A phenylalanine is the only aromatic residue in the binding site on the Fe-S cluster assembly protein HesB from Actinomycetota, a surface made mostly of β-strands. Every verdict on binding below is drawn from computed structures, and neither structures nor outcomes are measured.

Target sequence: MLTLTDTAADIVKQIADQVPDADASGLRISTTEQGAETGLTLTAAAVPEPGDQVLDEHGARVFLDETAAAILDDKVLDAQVQPDGAVAFDVAQQS

Starting minibinder, 82 residues: SSIERYIVDFEILGDTWRLTVNLERRNGLVFILAVVRNLDRPDKRLRVTLRVDEDGNLYADIYYKEDGKPRRRTFRLPFKFN

Here is the predicted structure of the unmutated complex.
């Protein structure tokens, strides 16, 4: 199961707040694969899609498509806001 | 590793909106975050989704309604999968 750092959880909540009138909103992480690269796309979502893995870490909701759930299993998601407002993500092993 | 950032301001129904897309390559993964904010009325929100075409080009699709009809505004992003 994916876990979040405290900073990542705060950023997830901030992104999820961008969906209007959604008490169950979260950050949806979906997967795209092109050539040699694997992409994780991150957007605010009002609800998870059918088949998503749903995580709630102290009100930070994350919805993972099946492939993202497999890639991120037993990982830690970290995030930091850069001085210019960009968000830097990183994934590390739990163990 | 570097973070590429694309920011565009655009108008929908008299309001100015800002699309921000971050792309970061890190540890063998590409992280792509897209958010949309209303600059005039901060409580307003729009849905944005990301897609990749068969050539690896990235697009952001922004969904809204105009007079009750669903509309979509699309931005071709200056990023491409390798």
């Amino acid at each position: 199961m994916l876990t979040l750092t405290d900073t990542a959880a705060d950023i997830v909540k901030q992104i999820a707040d961008q969906v209007p009138d959604a008490d169950a909103s979260g950050l949806r992480i979906s997967t795209t694969e092109q050539g040699a690269e694997t992409g994780l796309t991150l957007t605010a979502a009002a609800v998870p899609e059918p088949g998503d893995q749903v995580l709630d870490e102290h009100g930070a909701r994350v919805f993972l498509d099946e492939t993202a759930a497999a890639i991120l299993d037993d990982k830690v998601l970290d995030a930091q806001v850069q001085p210019d407002g960009a968000v830097a993500f990183d994934v590390a092993q739990q163990s | 590793s570097s973070i590429e950032r694309y920011i565009v301001d655009f108008e929908i129904l008299g309001d100015t909106w800002r699309l921000t897309v971050n792309l970061e390559r890190r540890n063998g993964l590409v992280f792509i975050l897209a958010v949309v904010r209303n600059l005039d009325r901060p409580d307003k929100r729009l849905r944005v989704t990301l897609r990749v075409d068969e050539d690896g080009n990235l697009y952001a699709d922004i969904y809204y309604k105009e007079d009750g009809k669903p509309r979509r505004r699309t931005f071709r992003l200056p990023f491409k999968f390798n």

In the starting model, the binder's third strand pairs through the backbones of V30, I32 and A34 with target T38, L40 and L42. Binder F31 and L33 rest against that phenylalanine, target F89, while the binder's second strand meets target E37 and the stretch from A86 to D90. Each step makes one replacement in the incumbent, the best design so far, and is judged against it.

## Step 1: I3L

I3L, in the binder's N-terminal loop, is computed to be unfavorable. Isoleucine lies against target Q82, A86 and A88, whereas leucine only grazes the first two. The two isomers are similarly hydrophobic, so the position of the branch probably governs the fit. The starting design remains the incumbent.

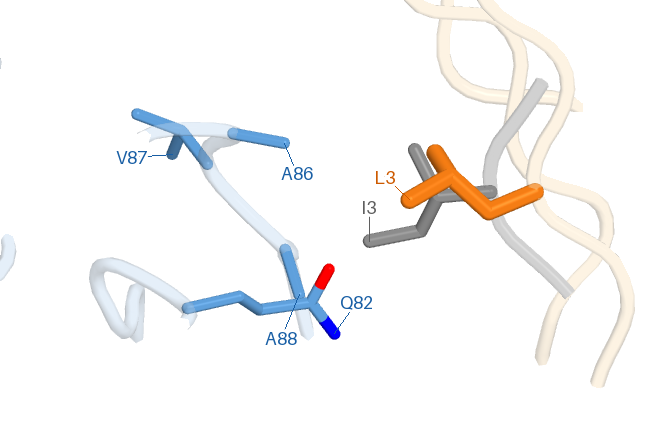
I3L beside target Q82, A86 and A88, with the old side chain in gray, the new one in orange and target residues in blue. Here and below, any dashes link polar atoms that lie close in one sampled model; the discussion ignores those that don't recur across predictions.

## Step 2: F81L

F81L, in the seventh strand, gives a better predicted binder and becomes the incumbent. The phenylalanine covers target T32, Q34, E37 and G39, of which leucine keeps only Q34. However, binder N27 gains a hydrogen bond to the backbone of target V91, and binder N82 pairs its backbone with that of target E37. The smaller side chain may let these segments settle closer.

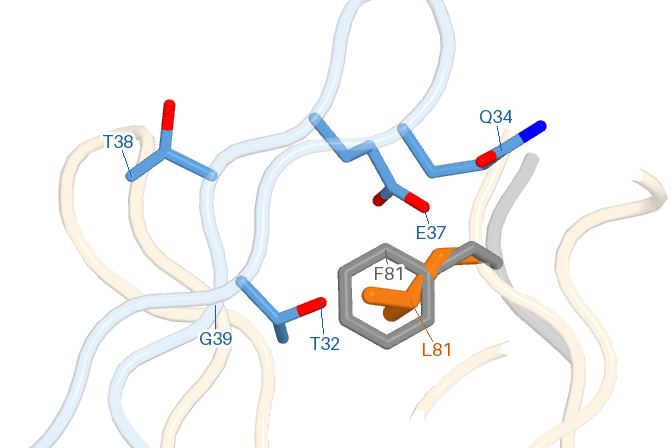
F81L with target T32, Q34, E37 and G39.

## Step 3: S1E

At the N-terminus, S1E is computed to be unfavorable and is dropped. Serine just brushes target Q82, and glutamate finds no lasting partner. So small a change in contacts does not explain the result.

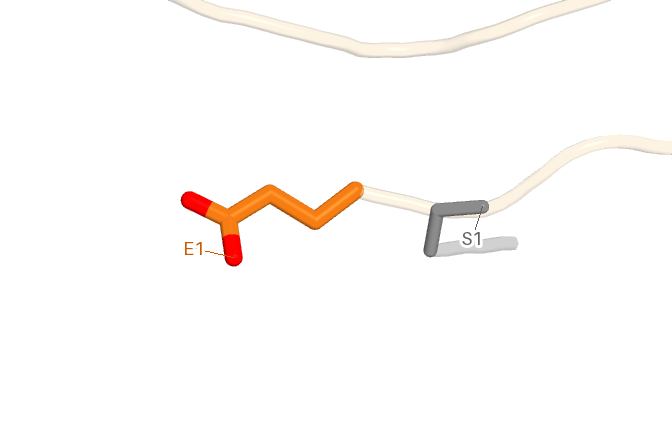
S1E, with the old binder laid onto the new pose and no target residue close enough to draw.

## Step 4: N82M

N82M, at the C-terminus, leaves predicted binding about the same, so asparagine stays. Methionine keeps the backbone's hydrogen bonds to the main chain of target A36 and to target E37, although the direct backbone pairing with E37 lapses. Because this position works through its backbone, the side chain plausibly matters little.

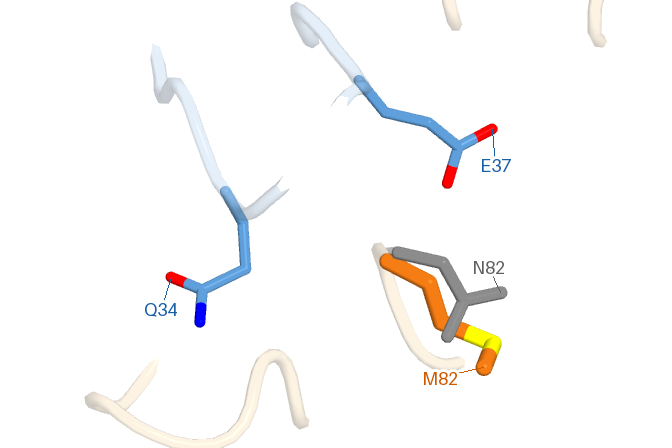
N82M near target Q34 and E37.

## Step 5: R25V

R25V, in the second strand, makes a far poorer predicted binder and is discarded. Arginine forms a salt bridge with target E37, which a short, uncharged valine cannot supply. That loss is a likely cause, but the variant cannot be placed reliably on the target, so its contacts are unknown.

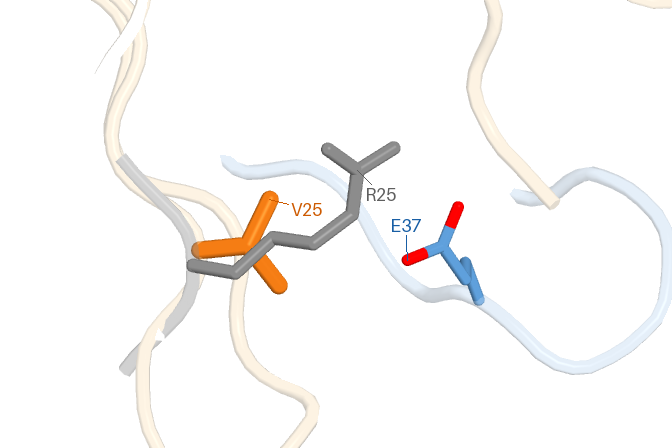
R25V and target E37, with the variant laid onto the earlier design's pose.

## Step 6: E24I

The neighboring replacement E24I is computed to be unfavorable, and the incumbent stands. Glutamate leans on target A88 and hydrogen-bonds to the backbone of target F89. Isoleucine only skims target V87, A88 and F89. Its side chain cannot make hydrogen bonds, which suggests that this stretch of target backbone prefers a polar partner.

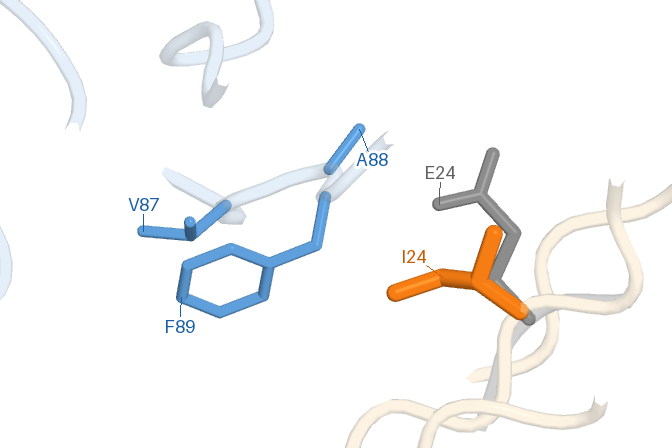
E24I alongside target V87, A88 and F89.

## Step 7: A34Q

In the third strand, A34Q is computed to be roughly neutral and is not retained. Backbone pairing with target L42 persists, and the new residue adds packing against target T41 and a backbone hydrogen bond to target T43. Binder I32 meanwhile loses its own contact with T41, so gain and loss may cancel.

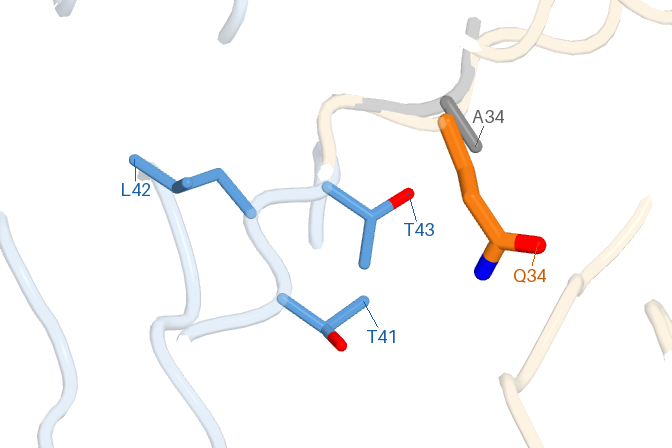
A34Q with target T41, L42 and T43.

## Step 8: L33A

L33A, also in the third strand, is computed to be strongly unfavorable. Leucine reaches into a hydrophobic cluster of target I15, L42, V87 and F89, while alanine meets only F89 and probably leaves a cavity. Binder I3 also loses its packing on target A86 and A88, and binder E24 its hydrogen bond to the target backbone. Leucine is kept.

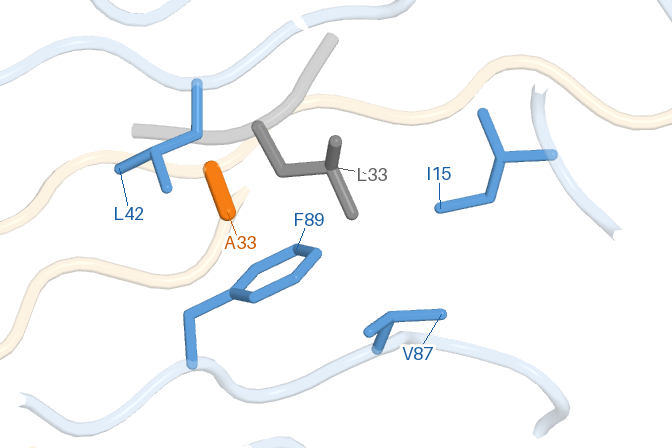
L33A among target I15, L42, V87 and F89.

## Step 9: R25E

With R25E, the design is a much poorer predicted binder, so arginine stays. The salt bridge to target E37 disappears, glutamate makes no consistent contact, and the binder shifts, loosening its I3 and I32 from the target. Like charges may repel here, but neutral valine also fares badly, so the missing arginine is the simpler explanation.

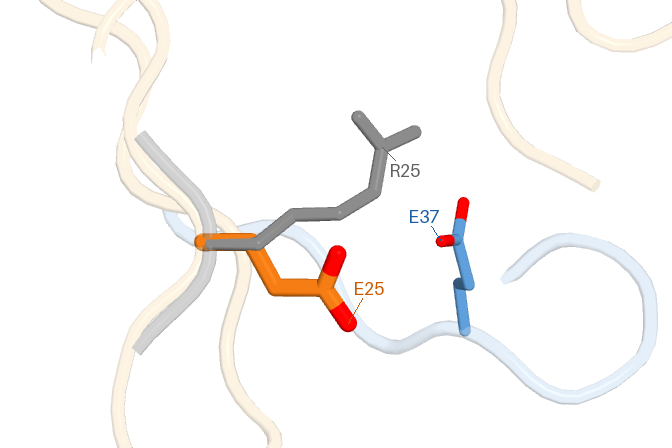
R25E with target E37.

## Step 10: N82Q

Predicted binding hardly changes with N82Q, and the incumbent stands. The terminal residue still hydrogen-bonds through its backbone to target E37, but no longer pairs with the main chain of target A36 or E37. Elsewhere, binder V35 and R45 gain contacts with target Q18 and D17, respectively. Together with the methionine variant, this suggests a tolerant position.

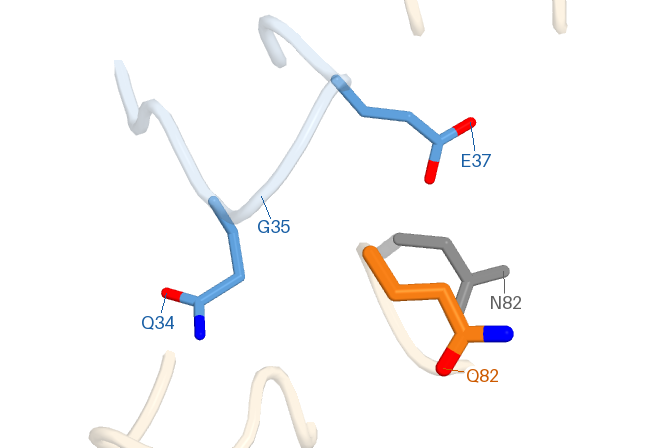
N82Q near target Q34, G35 and E37.

## Step 11: F31L

F31L, in the third strand, yields a poorer predicted binder and is set aside. The ring spans target L40, L42, F89, D90 and V91, whereas leucine gives up L42 and D90. Leucine suits the hydrophobic character of this patch but appears too small to cover it.

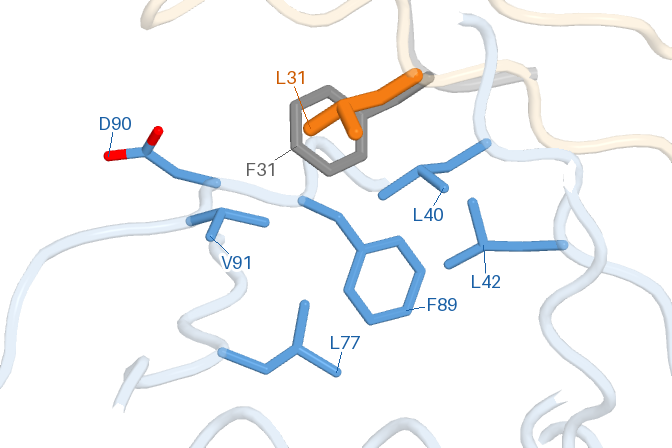
F31L facing target L40, L42, F89, D90 and V91.

## Step 12: L29I

Earlier in the same strand, L29I is computed to be unfavorable, and leucine remains. Packing moves from target T38 and I71 to target L40 and V91, and binder N27 loses its hydrogen bond to the V91 backbone. Branching nearer the main chain seems to redirect the side chain and disturb the adjoining loop.

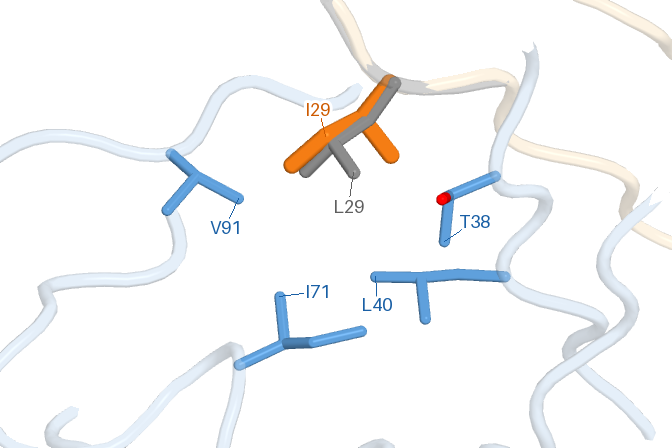
L29I with target T38, L40, I71 and V91.

## Step 13: F31V

F31V produces a far poorer predicted binder and is rejected. Of the ring's partners, valine retains only target L42, and hydrogen bonds from binder E24 to target F89 and from binder N27 to target D90 also vanish. The decline from phenylalanine through leucine to valine suggests that this position needs hydrophobic bulk.

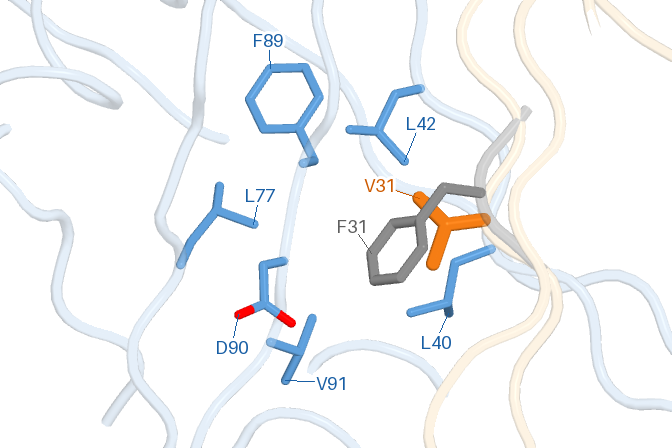
F31V facing target L40, L42, F89, D90 and V91.

## Step 14: E24Q

E24Q, in the second strand, is computed to be favorable and joins F81L in the incumbent. Glutamine preserves the contact with target A88 and the hydrogen bond to the backbone of target F89, and now packs against F89 too. Binder L50 also regains contact with target T43. Unlike isoleucine, the amide keeps glutamate's reach and polarity, and being neutral it is probably easier to bury than a carboxylate.

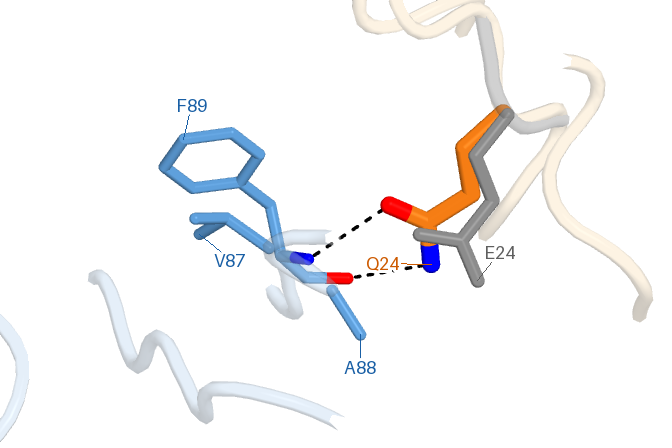
E24Q alongside target V87, A88 and F89.

## Step 15: F10P

The loop replacement F10P makes a better predicted binder and is carried forward. Neither residue has sustained contact with the target. Elsewhere, binder R5 gains packing on target A86, and binder R45 a salt bridge with target D17. Proline restricts the backbone and might steady the loop, but local contacts do not account for the improvement.

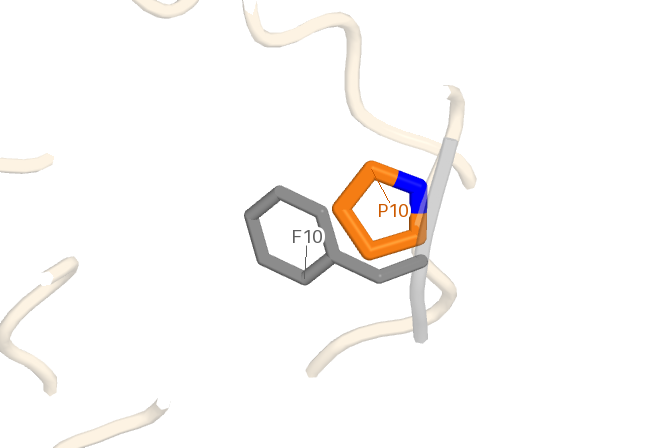
F10P, with no target residue near enough to draw.

## Step 16: R47A

R47A, in the fourth strand, makes little difference to predicted binding and is not adopted. Arginine and alanine alike make only glancing contact with target V19 and P20, so this peripheral side chain seems to contribute little.

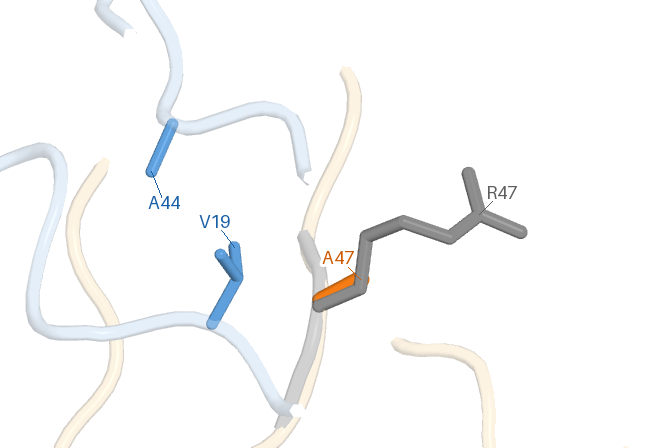
R47A near target V19 and A44.

## Step 17: A34E

A34E is computed to be highly unfavorable, and alanine stays. The binder shifts, the residue's backbone pairing with target L42 is lost, and binder F31 and L33 part from target L40 and I15, respectively. Since the similarly sized glutamine is tolerated, negative charge is a likelier cause than bulk.

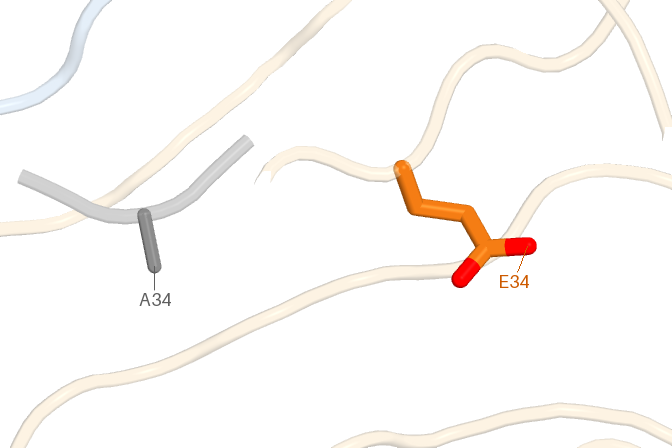
A34E, with the old binder laid onto the new pose and no target residue close enough to draw.

## Step 18: I32N

I32N, in the third strand, leaves a much poorer predicted binder and is discarded. Backbone hydrogen bonds to target L40 and L42 survive, but packing against target T41 is lost, as are the links from binder R45 to target D17. Asparagine is polar and less suited to strands than isoleucine, and either property could contribute.

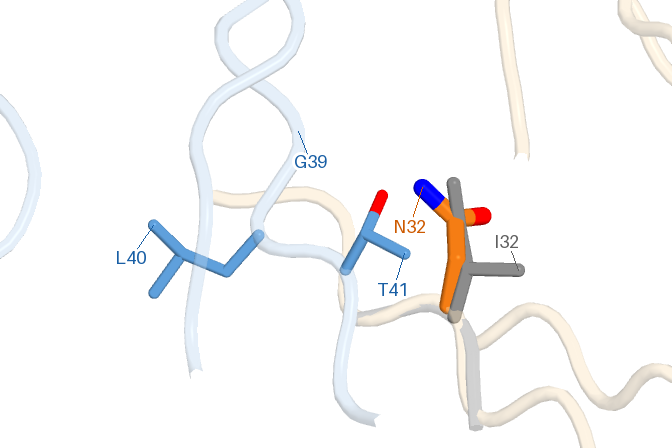
I32N beside target G39, L40 and T41.

## The resulting design

The best design overall combines F10P, E24Q and F81L. It is a far better predicted binder than the start, and its interface is modelled with confidence.

Final sequence: SSIERYIVDPEILGDTWRLTVNLQRRNGLVFILAVVRNLDRPDKRLRVTLRVDEDGNLYADIYYKEDGKPRRRTFRLPFKLN

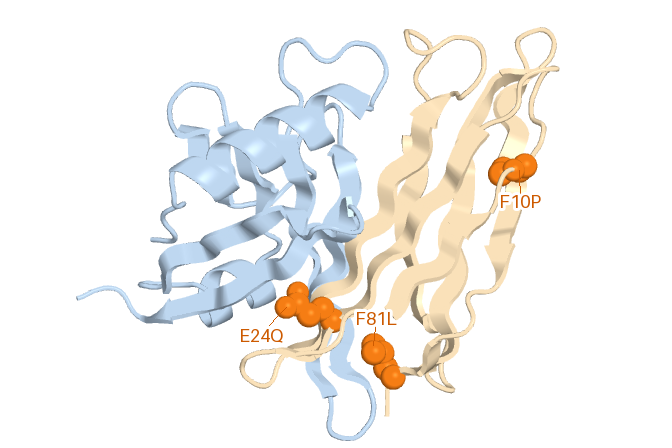
The whole final complex, with the target in pale blue, the binder in pale orange and the side chains that differ from the start as orange spheres.

The predictions favor a binder strand that pairs with target T38, L40 and L42 and carries well-fitted hydrophobic side chains. On the binder, these are a large aromatic at 31 and leucine at 33 against target F89 and its neighbors, leucine at 29 toward target I71, and isoleucine at 32 against target T41. Around this core, they favor arginine at 25 opposite target E37, glutamine at 24 for the backbone of target F89, and isoleucine at 3 over target A86 and A88. Binder L81 and P10 appear to help indirectly, while positions 47 and 82 tolerate the replacements tried.

The models disfavor shrinking binder residue 31 or 33, removing the arginine at 25, and placing isoleucine at 24, asparagine at 32 or glutamate at 1 or 34. Even exchanging leucine and isoleucine at 3 or 29 weakens predicted binding, so this surface appears to select for side-chain shape as well as hydrophobicity.